Antibody variants against a Dickeya NUDIX hydrolase

The starting design is an antibody Fv whose loops rest mainly against the strands of its target, a NUDIX hydrolase from Dickeya. All structures and binding effects here come from computation, not from measurement.

Target: MIRCACLVHYLNNQLLVVKPRNKNVWYLPGGKIDDGENIRSALIRELQEELNIQLREEDITYLRSVIGPSHDYFDDTLLHCFTTTAASLDIQPNNEIEQARYIAYGDVEVAPLVSTFIR

Starting design: VH: QVQLVQSGAEVKKPGASVKVSCKASGYTFTKDLIHWVRQAPGQGLEWVGWIYPGDDAKFYAQKFRGRVTMTRDTSISTAYMELSRLRSDDTAVYYCARLVMNYHSKNGSYWGRGTLVTVSS VL: QAVLTQPPSVSGAPGQRVTISCTGSSSNSFGSTAVHWYQQLPGTAPKLLIYGNNNRPSGVPDRFSGSKSGTSASLAITGLQAEDEADYYCQSDDYVGNEAVFGGGTQLTVL

The two are predicted to dock like this:
């Protein structure tokens, strides 16, 4: 089981997604939860690392957890999804993220679990 | 060896609640899902939901939302399923299980022996 | 909601081959997911028979086999024996729905 935390954030009904360098699919912002790490702390850490976004634990609200295939199809991913009360985000992608974008259905190819959040 | 040991049979009246336990051994309880599956007499298998004991994350089938609660106690490696506002059509054997949820499962599938819950007036 | 459709019953004589189908609805992700098969003998919990479409766990005889193509999966039993008389269930994951999905079950009768 691969444990991840992610952000589900909309602006004008479009979903925030990121494209990692050297990958052809788009993901929700977030990443793996380190062993012994609190889930909310993991999300806050990943948002800082990927997008230079500064959120506190009170700024994020649990949405739901979902299970689906990983990239390699050999392990399941358990994805803990959160929203934010922030009205807008100051997004500045860091070195590992090629681009961050708000998308509608069909704009880009997304990882399997991401499609369930597109409006 | 992986084992899932369930609590004994229960008889309940309509409107009551039932809480079934499932004690796990032979693997790391906090690192895999526990599913709950029921089977009414003479009927097929019906998935109720899952819990991930490590994070207490859970997901319930739509039919049971609002009536089912899945919990766990990691200190005794035990998962629980509570079903409230029981009806006669909730009469079933309730299984806890580790199911295969992926293309390749190195952990296999393991089932408890089931807990019969009878709901009668 | 994902739906897996199985025939309610199948039958065969000893030594024959039987197949049990499991068909997913066009509205689920069945074509991209693995299918697993369970045998349930009367009065017992289900037992894993086939996982990941076509893999046999240790202790399952090689006369049991599985396959999957598109939205359809099949369990085949060759050299049919009296002890094969049981109920058989397919199971898949609905990744979009975050659920495990069982077929309705198939009662195998050995004549």
């Amino acid at each position: 089981m691969i444990r991840c935390a992610c952000l589900v954030h909309y602006l004008n009904n479009q979903l925030l997604v990121v494209k990692p360098r050297n990958k052809n699919v788009w993901y929700l912002p977030g990443g793996k939860i380190d062993d012994g790490e609190n889930i909310r702390s993991a999300l806050i850490r990943e948002l800082q690392e990927e997008l230079n976004i500064q959120l506190r634990e009170e700024d994020i609200t649990y949405l739901r957890s979902v299970i689906g295939p990983s990239h390699d199809y050999f392990d399941d991913t358990l994805l803990h999804c959160f929203t934010t009360t922030a009205a807008s985000l100051d997004i500045q992608p860091n070195n590992e993220i090629e681009q961050a974008r708000y998308i509608a259905y069909g704009d880009v190819e997304v990882a399997p679990l991401v499609s369930t959040f597109i409006r | 060896q992986v084992q899932l040991v369930q609590s004994g049979a229960e008889v309940k009246k309509p409107g009551a609640s039932v809480k079934v336990s499932c004690k796990a051994s032979g693997y790391t309880f906090t690192k895999d899902l526990i599913h709950w599956v029921r089977q009414a007499p003479g009927q097929g298998l019906e998935w109720v939901g899952w819990i991930y004991p490590g994070d207490d994350a859970k997901f319930y089938a739509q039919k049971f939302r609002g009536r089912v609660t899945m919990t766990r106690d990691t200190s005794i490696s035990t998962a629980y399923m509570e079903l409230s506002r029981l009806r006669s059509d909730d009469t079933a054997v309730y299984y806890c299980a580790r199911l295969v949820m992926n293309y390749h499962s190195k952990n296999g599938s393991y089932w408890g022996r089931g807990t019969l819950v009878t709901v009668s007036s | 909601q994902a739906v897996l459709t199985q025939p309610p019953s199948v039958s065969g004589a000893p030594g024959q081959r039987v197949t049990i189908s499991c068909t997913g609805s066009s509205s689920n992700s069945f074509g991209s997911t693995a299918v697993h098969w369970y045998q349930q003998l009367p009065g017992t919990a289900p037992k894993l028979l086939i996982y990941g479409n076509n893999n046999r766990p240790s202790g399952v005889p090689d006369r049991f086999s599985g396959s999957k193509s598109g939205t359809s999966a099949s369990l085949a039993i060759t050299g049919l024996q009296a002890e094969d008389e049981a109920d058989y269930y397919c199971q898949s994951d609905d990744y979009v729905g975050n659920e495990a999905v069982f077929g309705g079950g198939t009662q195998l009768t050995v004549l």

Numbering is sequential along each chain. Heavy-chain L33, W50 and Y52 cover a largely hydrophobic patch around target M1, I67 and L78. Nearby, heavy-chain D55 pairs with target R3. Heavy-chain N102 hydrogen-bonds to target D76, and heavy-chain H104 meets target F74. Light-chain Y95 and N98 lie along the target from V66 to P69.

Each step ranks a variant against the parent, the best design so far.

1. Q: Heavy-chain D55, in CDR-H2, forms a salt bridge with target R3, hydrogen-bonds to H80 and touches I39. Would D to Y at position 55 likely compromise the binder's hold on the target? A: Yes, a severe loss is predicted, and the parent stays. The variant has no reliable modelled placement. Tyrosine probably fails because it brings a bulky, neutral ring where the target's arginine favors a negative charge.

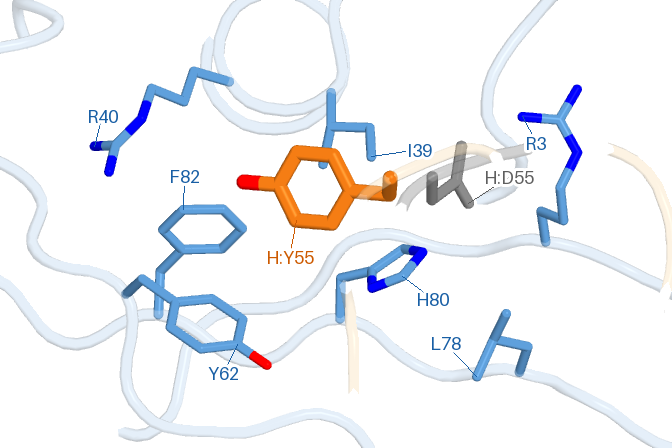
Heavy-chain D to Y at position 55, with the old side chain gray, the new one orange, and target residues including R3, I39 and H80 blue. The close-ups each come from a single predicted structure, whose polar contacts are dashed; the description keeps to bonds found in a majority of the models.

2. Q: Heavy-chain Y52, in CDR-H2, lies against target M1, R3 and L78. Does Y to E at position 52 render the binder less effective in the prediction? A: Yes, far less effective, and its position on the target becomes uncertain. Glutamate might seem a natural partner for R3, but the result suggests that the ring's broad packing surface matters more.

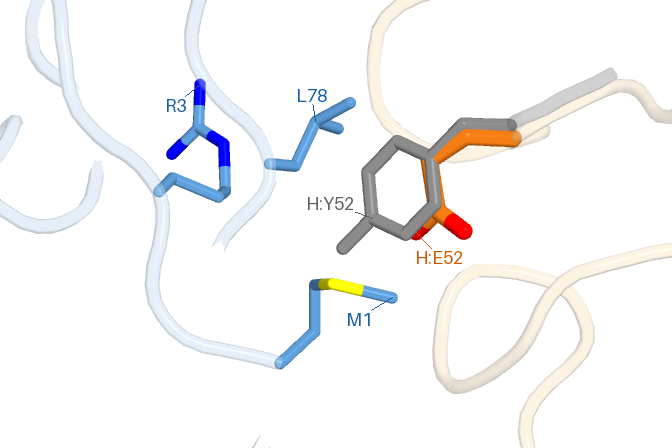
Heavy-chain Y to E at position 52, overlaid on the parent's pose beside target M1, R3 and L78.

3. Q: Light-chain N98, in CDR-L3, touches target V66 and hydrogen-bonds to the backbone of I67. Is N to D at position 98 expected to increase affinity? A: No; a large decrease is expected, with no dependable structure to inspect. Aspartate has nearly the same shape, but it is charged and lacks the amide's hydrogen-bond donor, which may make it a poor partner for the backbone.

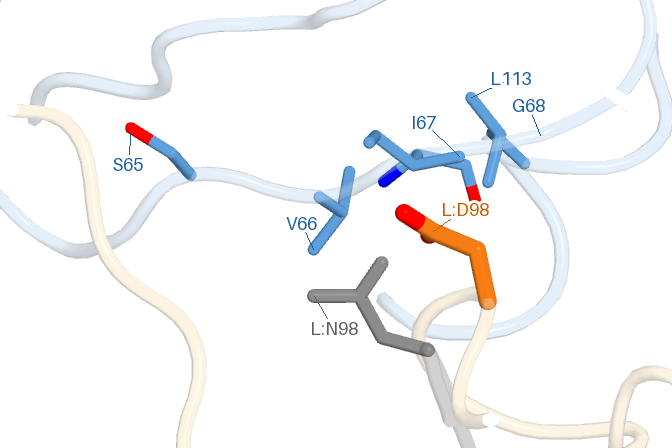
Light-chain N to D at position 98, overlaid on the parent's pose near target S65, V66, I67 and G68.

4. Q: Heavy-chain L33, in CDR-H1, contacts target M1 and I67. Would L to Y at position 33 likely compromise the hold? A: Yes, it would probably loosen greatly. The new contacts cannot be assigned with confidence, but tyrosine may be too long and rigid for the space that leucine fills.

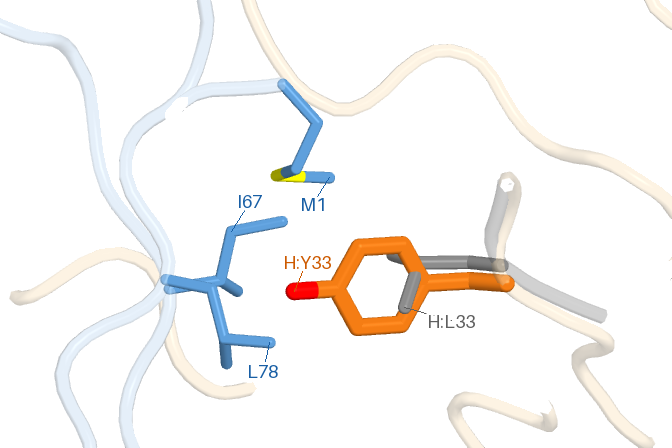
Heavy-chain L to Y at position 33, with target M1, I67 and L78.

5. Q: Heavy-chain F59, in CDR-H2, only grazes target S65. Does F to R at position 59 make the modelled binder less effective? A: Yes, much less effective, and no clear binding arrangement emerges. So slight a contact does not explain the loss. The ring may support neighboring binder residues, or a positive charge may be unwelcome here.

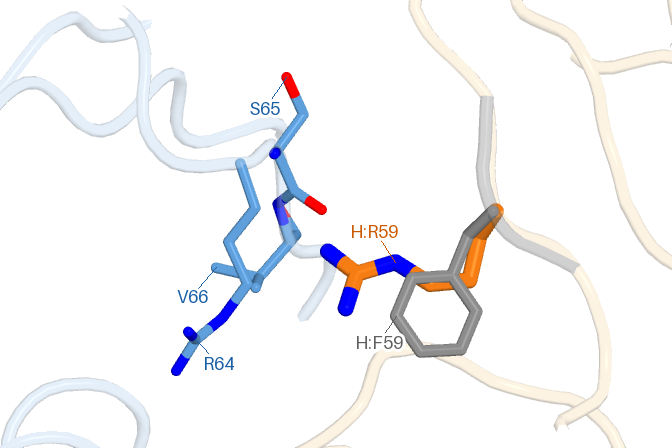
Heavy-chain F to R at position 59, overlaid on the parent's pose beside target R64, S65 and V66.

6. Q: Heavy-chain D55 engages target R3, I39 and H80. Is D to A at position 55 expected to increase affinity? A: No; a steep drop is expected, and the complex is poorly defined. Alanine is too small to crowd the site. Taken with the tyrosine result, this points to the loss of the carboxylate's salt bridge and hydrogen bond as the shared cause.

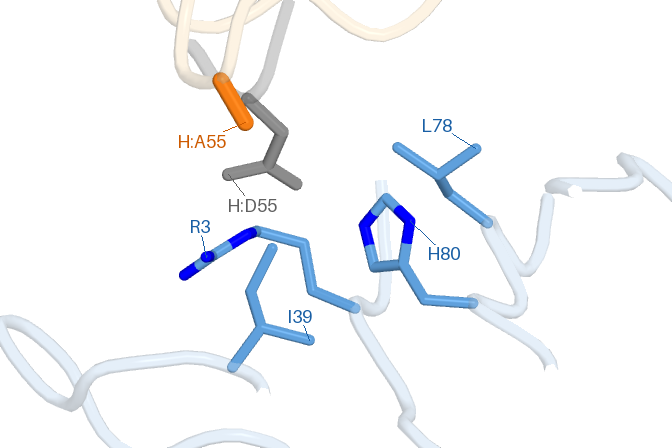
Heavy-chain D to A at position 55, overlaid on the parent's pose among target R3, I39, L78 and H80.

7. Q: Heavy-chain L33 rests on target M1 and I67, while heavy-chain Y103, in CDR-H3, brushes target Y73. Would L to N at position 33, together with Y to F at position 103, likely compromise the hold? A: Yes, a much weaker hold is predicted, without a trustworthy pose. A polar amide plausibly suits the hydrophobic patch poorly, although the effects of the two mutations cannot be separated.

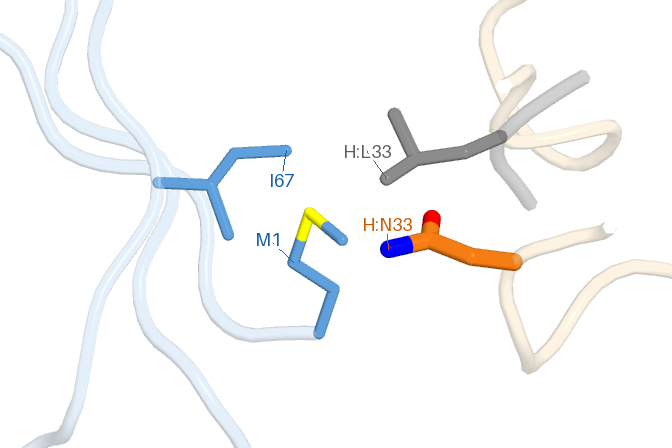
Heavy-chain L to N at position 33, with target M1 and I67.

8. Q: Heavy-chain Y52 covers target M1, R3 and L78, and heavy-chain A57, in the same loop, just reaches target S65 and H80. Do Y to L at position 52 and A to N at position 57 render the binder less effective? A: Yes, it is predicted to be far less effective, and how it sits is unclear. Losing the aromatic face, enlarging the alanine, or both could be responsible.

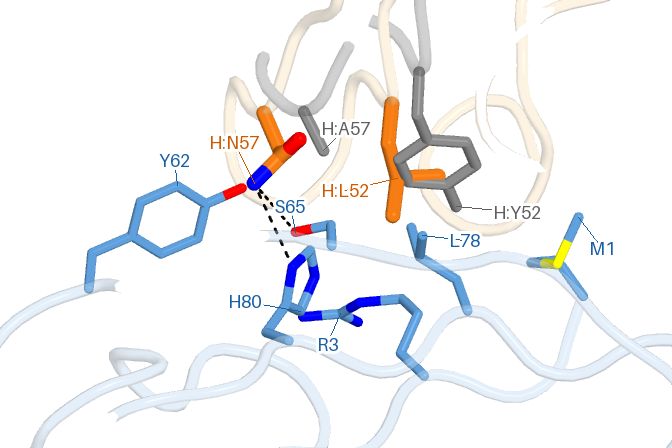
Heavy-chain Y to L at position 52 and A to N at position 57, with target residues including M1, R3, S65, L78 and H80.

9. Q: Heavy-chain L33 meets target M1 and I67, and heavy-chain A57 skims target S65 and H80. Are L to W at position 33 and A to L at position 57 expected to increase affinity? A: No; a large decrease is expected, and the starting design remains the parent. No convincing placement results. Both mutations add bulk, so crowding at either site is a reasonable guess.

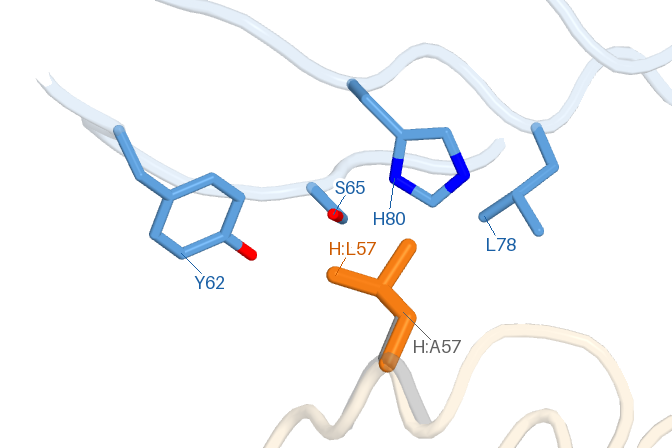
Heavy-chain A to L at position 57, overlaid on the parent's pose near target Y62, S65, L78 and H80.

10. Q: Light-chain N98 contacts target V66 and the backbone of I67. Would N to I at position 98 likely compromise the hold? A: Yes, it would probably weaken, so the parent stays. Isoleucine still touches V66, but the backbone hydrogen bond disappears, and light-chain Y95 loses contact with target P69. Hydrophobic packing alone seems unable to replace the amide.

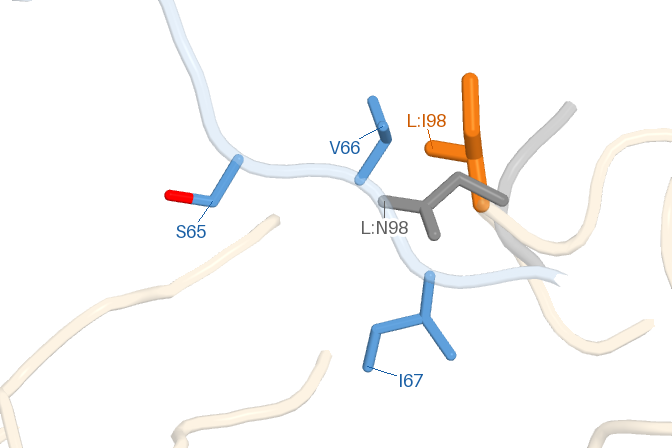
Light-chain N to I at position 98, with target S65, V66 and I67.

11. Q: Heavy-chain Y103 lightly touches target Y73, and light-chain A100, in CDR-L3, has no lasting contact with the target. Do heavy-chain Y to R at position 103 and light-chain A to T at position 100 render the binder less effective? A: No, it is predicted to be more effective, and this variant becomes the parent. Neither new side chain consistently reaches the target, so their contacts do not explain the gain, and neither mutation can take the credit alone.

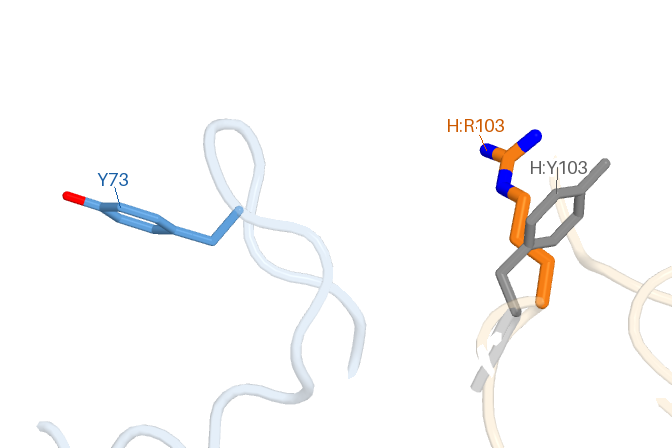
Heavy-chain Y to R at position 103, with target Y73.

12. Q: In this parent, light-chain N98 lies against target V66 and T116. Is N to V at position 98 expected to increase affinity? A: No; a sharp decrease is expected, and asparagine is kept. Valine touches V66 but not T116, and heavy-chain W50 loses a contact it makes with target V66 in the parent. Like isoleucine, valine is nonpolar and branches close to the backbone, which may seat the loop less well.

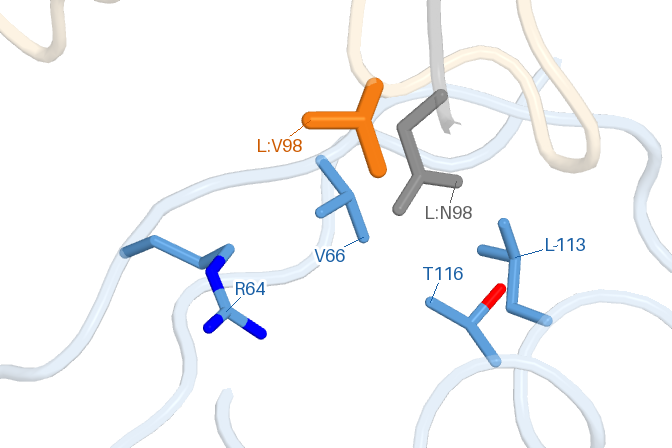
Light-chain N to V at position 98, with target R64, V66, L113 and T116.

13. Q: Light-chain E99, in CDR-L3, makes no persistent contact with the target. Would E to I at position 99 likely compromise the hold? A: Unlikely; the hold is predicted to tighten, and the mutation carries forward. Isoleucine does not settle against the target either, but light-chain N98 gains a hydrogen bond to the backbone of target S65. Heavy-chain D55 now presses against target H80 and light-chain S32 meets target Y73, while heavy-chain W50 leaves target V66. The benefit is probably indirect, through a shift in how the loop sits.

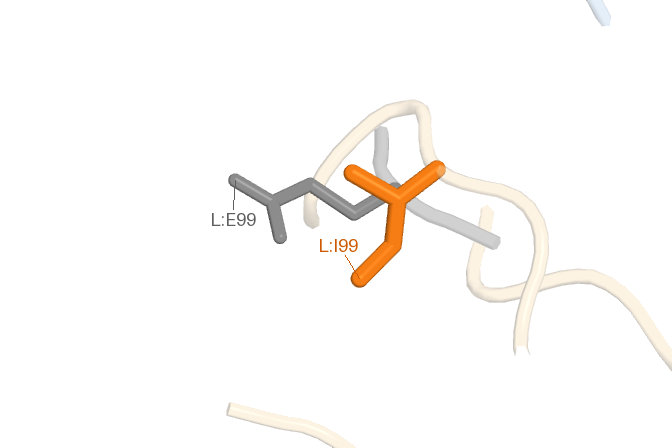
Light-chain E to I at position 99, with no target residue near enough to be drawn.

14. Q: Heavy-chain M101, in CDR-H3, makes only glancing contact with target I67 and D76. Does M to R at position 101 render the binder less effective? A: No, it is computed to be more effective, and the mutation is kept. Arginine lies against both residues and forms a salt bridge with D76, while light-chain S32 loses touch with target Y73. Its hydrocarbon stem and charged tip appear to suit a site where a hydrophobic residue adjoins an acid.

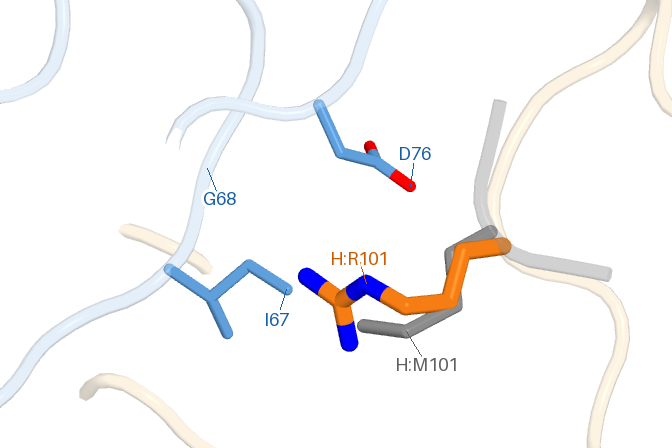
Heavy-chain M to R at position 101, with target I67, G68 and D76.

The best design of the series is the variant from step 14, which is predicted to bind far better than the start. It carries heavy-chain R101 and R103 and light-chain I99 and T100.

Final design: VH: QVQLVQSGAEVKKPGASVKVSCKASGYTFTKDLIHWVRQAPGQGLEWVGWIYPGDDAKFYAQKFRGRVTMTRDTSISTAYMELSRLRSDDTAVYYCARLVRNRHSKNGSYWGRGTLVTVSS VL: QAVLTQPPSVSGAPGQRVTISCTGSSSNSFGSTAVHWYQQLPGTAPKLLIYGNNNRPSGVPDRFSGSKSGTSASLAITGLQAEDEADYYCQSDDYVGNITVFGGGTQLTVL

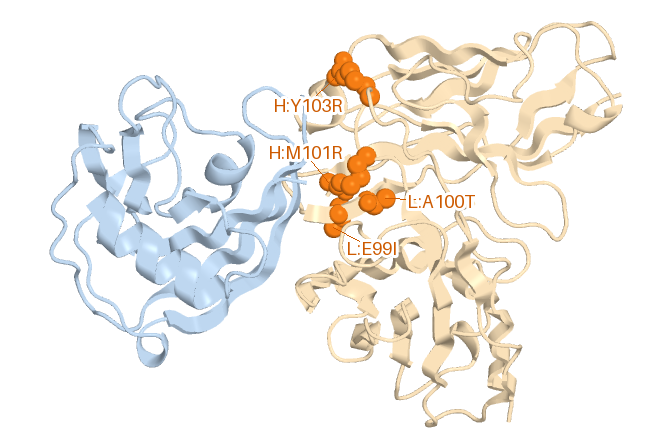
The final complex, with the target pale blue, the binder pale orange, and side chains that differ from the start as orange spheres.

Against this target, the predictions favor a hydrophobic center flanked by matched charges. In the center, heavy-chain L33, W50 and Y52 cover target I67, L78 and M1. At the flanks, heavy-chain position 55 wants aspartate for target R3 and H80, and heavy-chain position 101 benefits from arginine for target D76. Light-chain N98 offers a neutral amide to the target backbone at S65 and I67, while the ring of light-chain Y95 covers target G68 and P69. Away from direct contact, the predictions prefer light-chain I99 to glutamate, and favor heavy-chain R103 with light-chain T100 as a pair.

They argue against removing the acid at heavy-chain 55, or placing tyrosine at heavy-chain 33, glutamate at heavy-chain 52 or arginine at heavy-chain 59. They also disfavor an acid or a branched hydrophobic residue at light-chain 98. Keeping heavy-chain A57 small is a cautious choice, since larger residues there appear only alongside other mutations.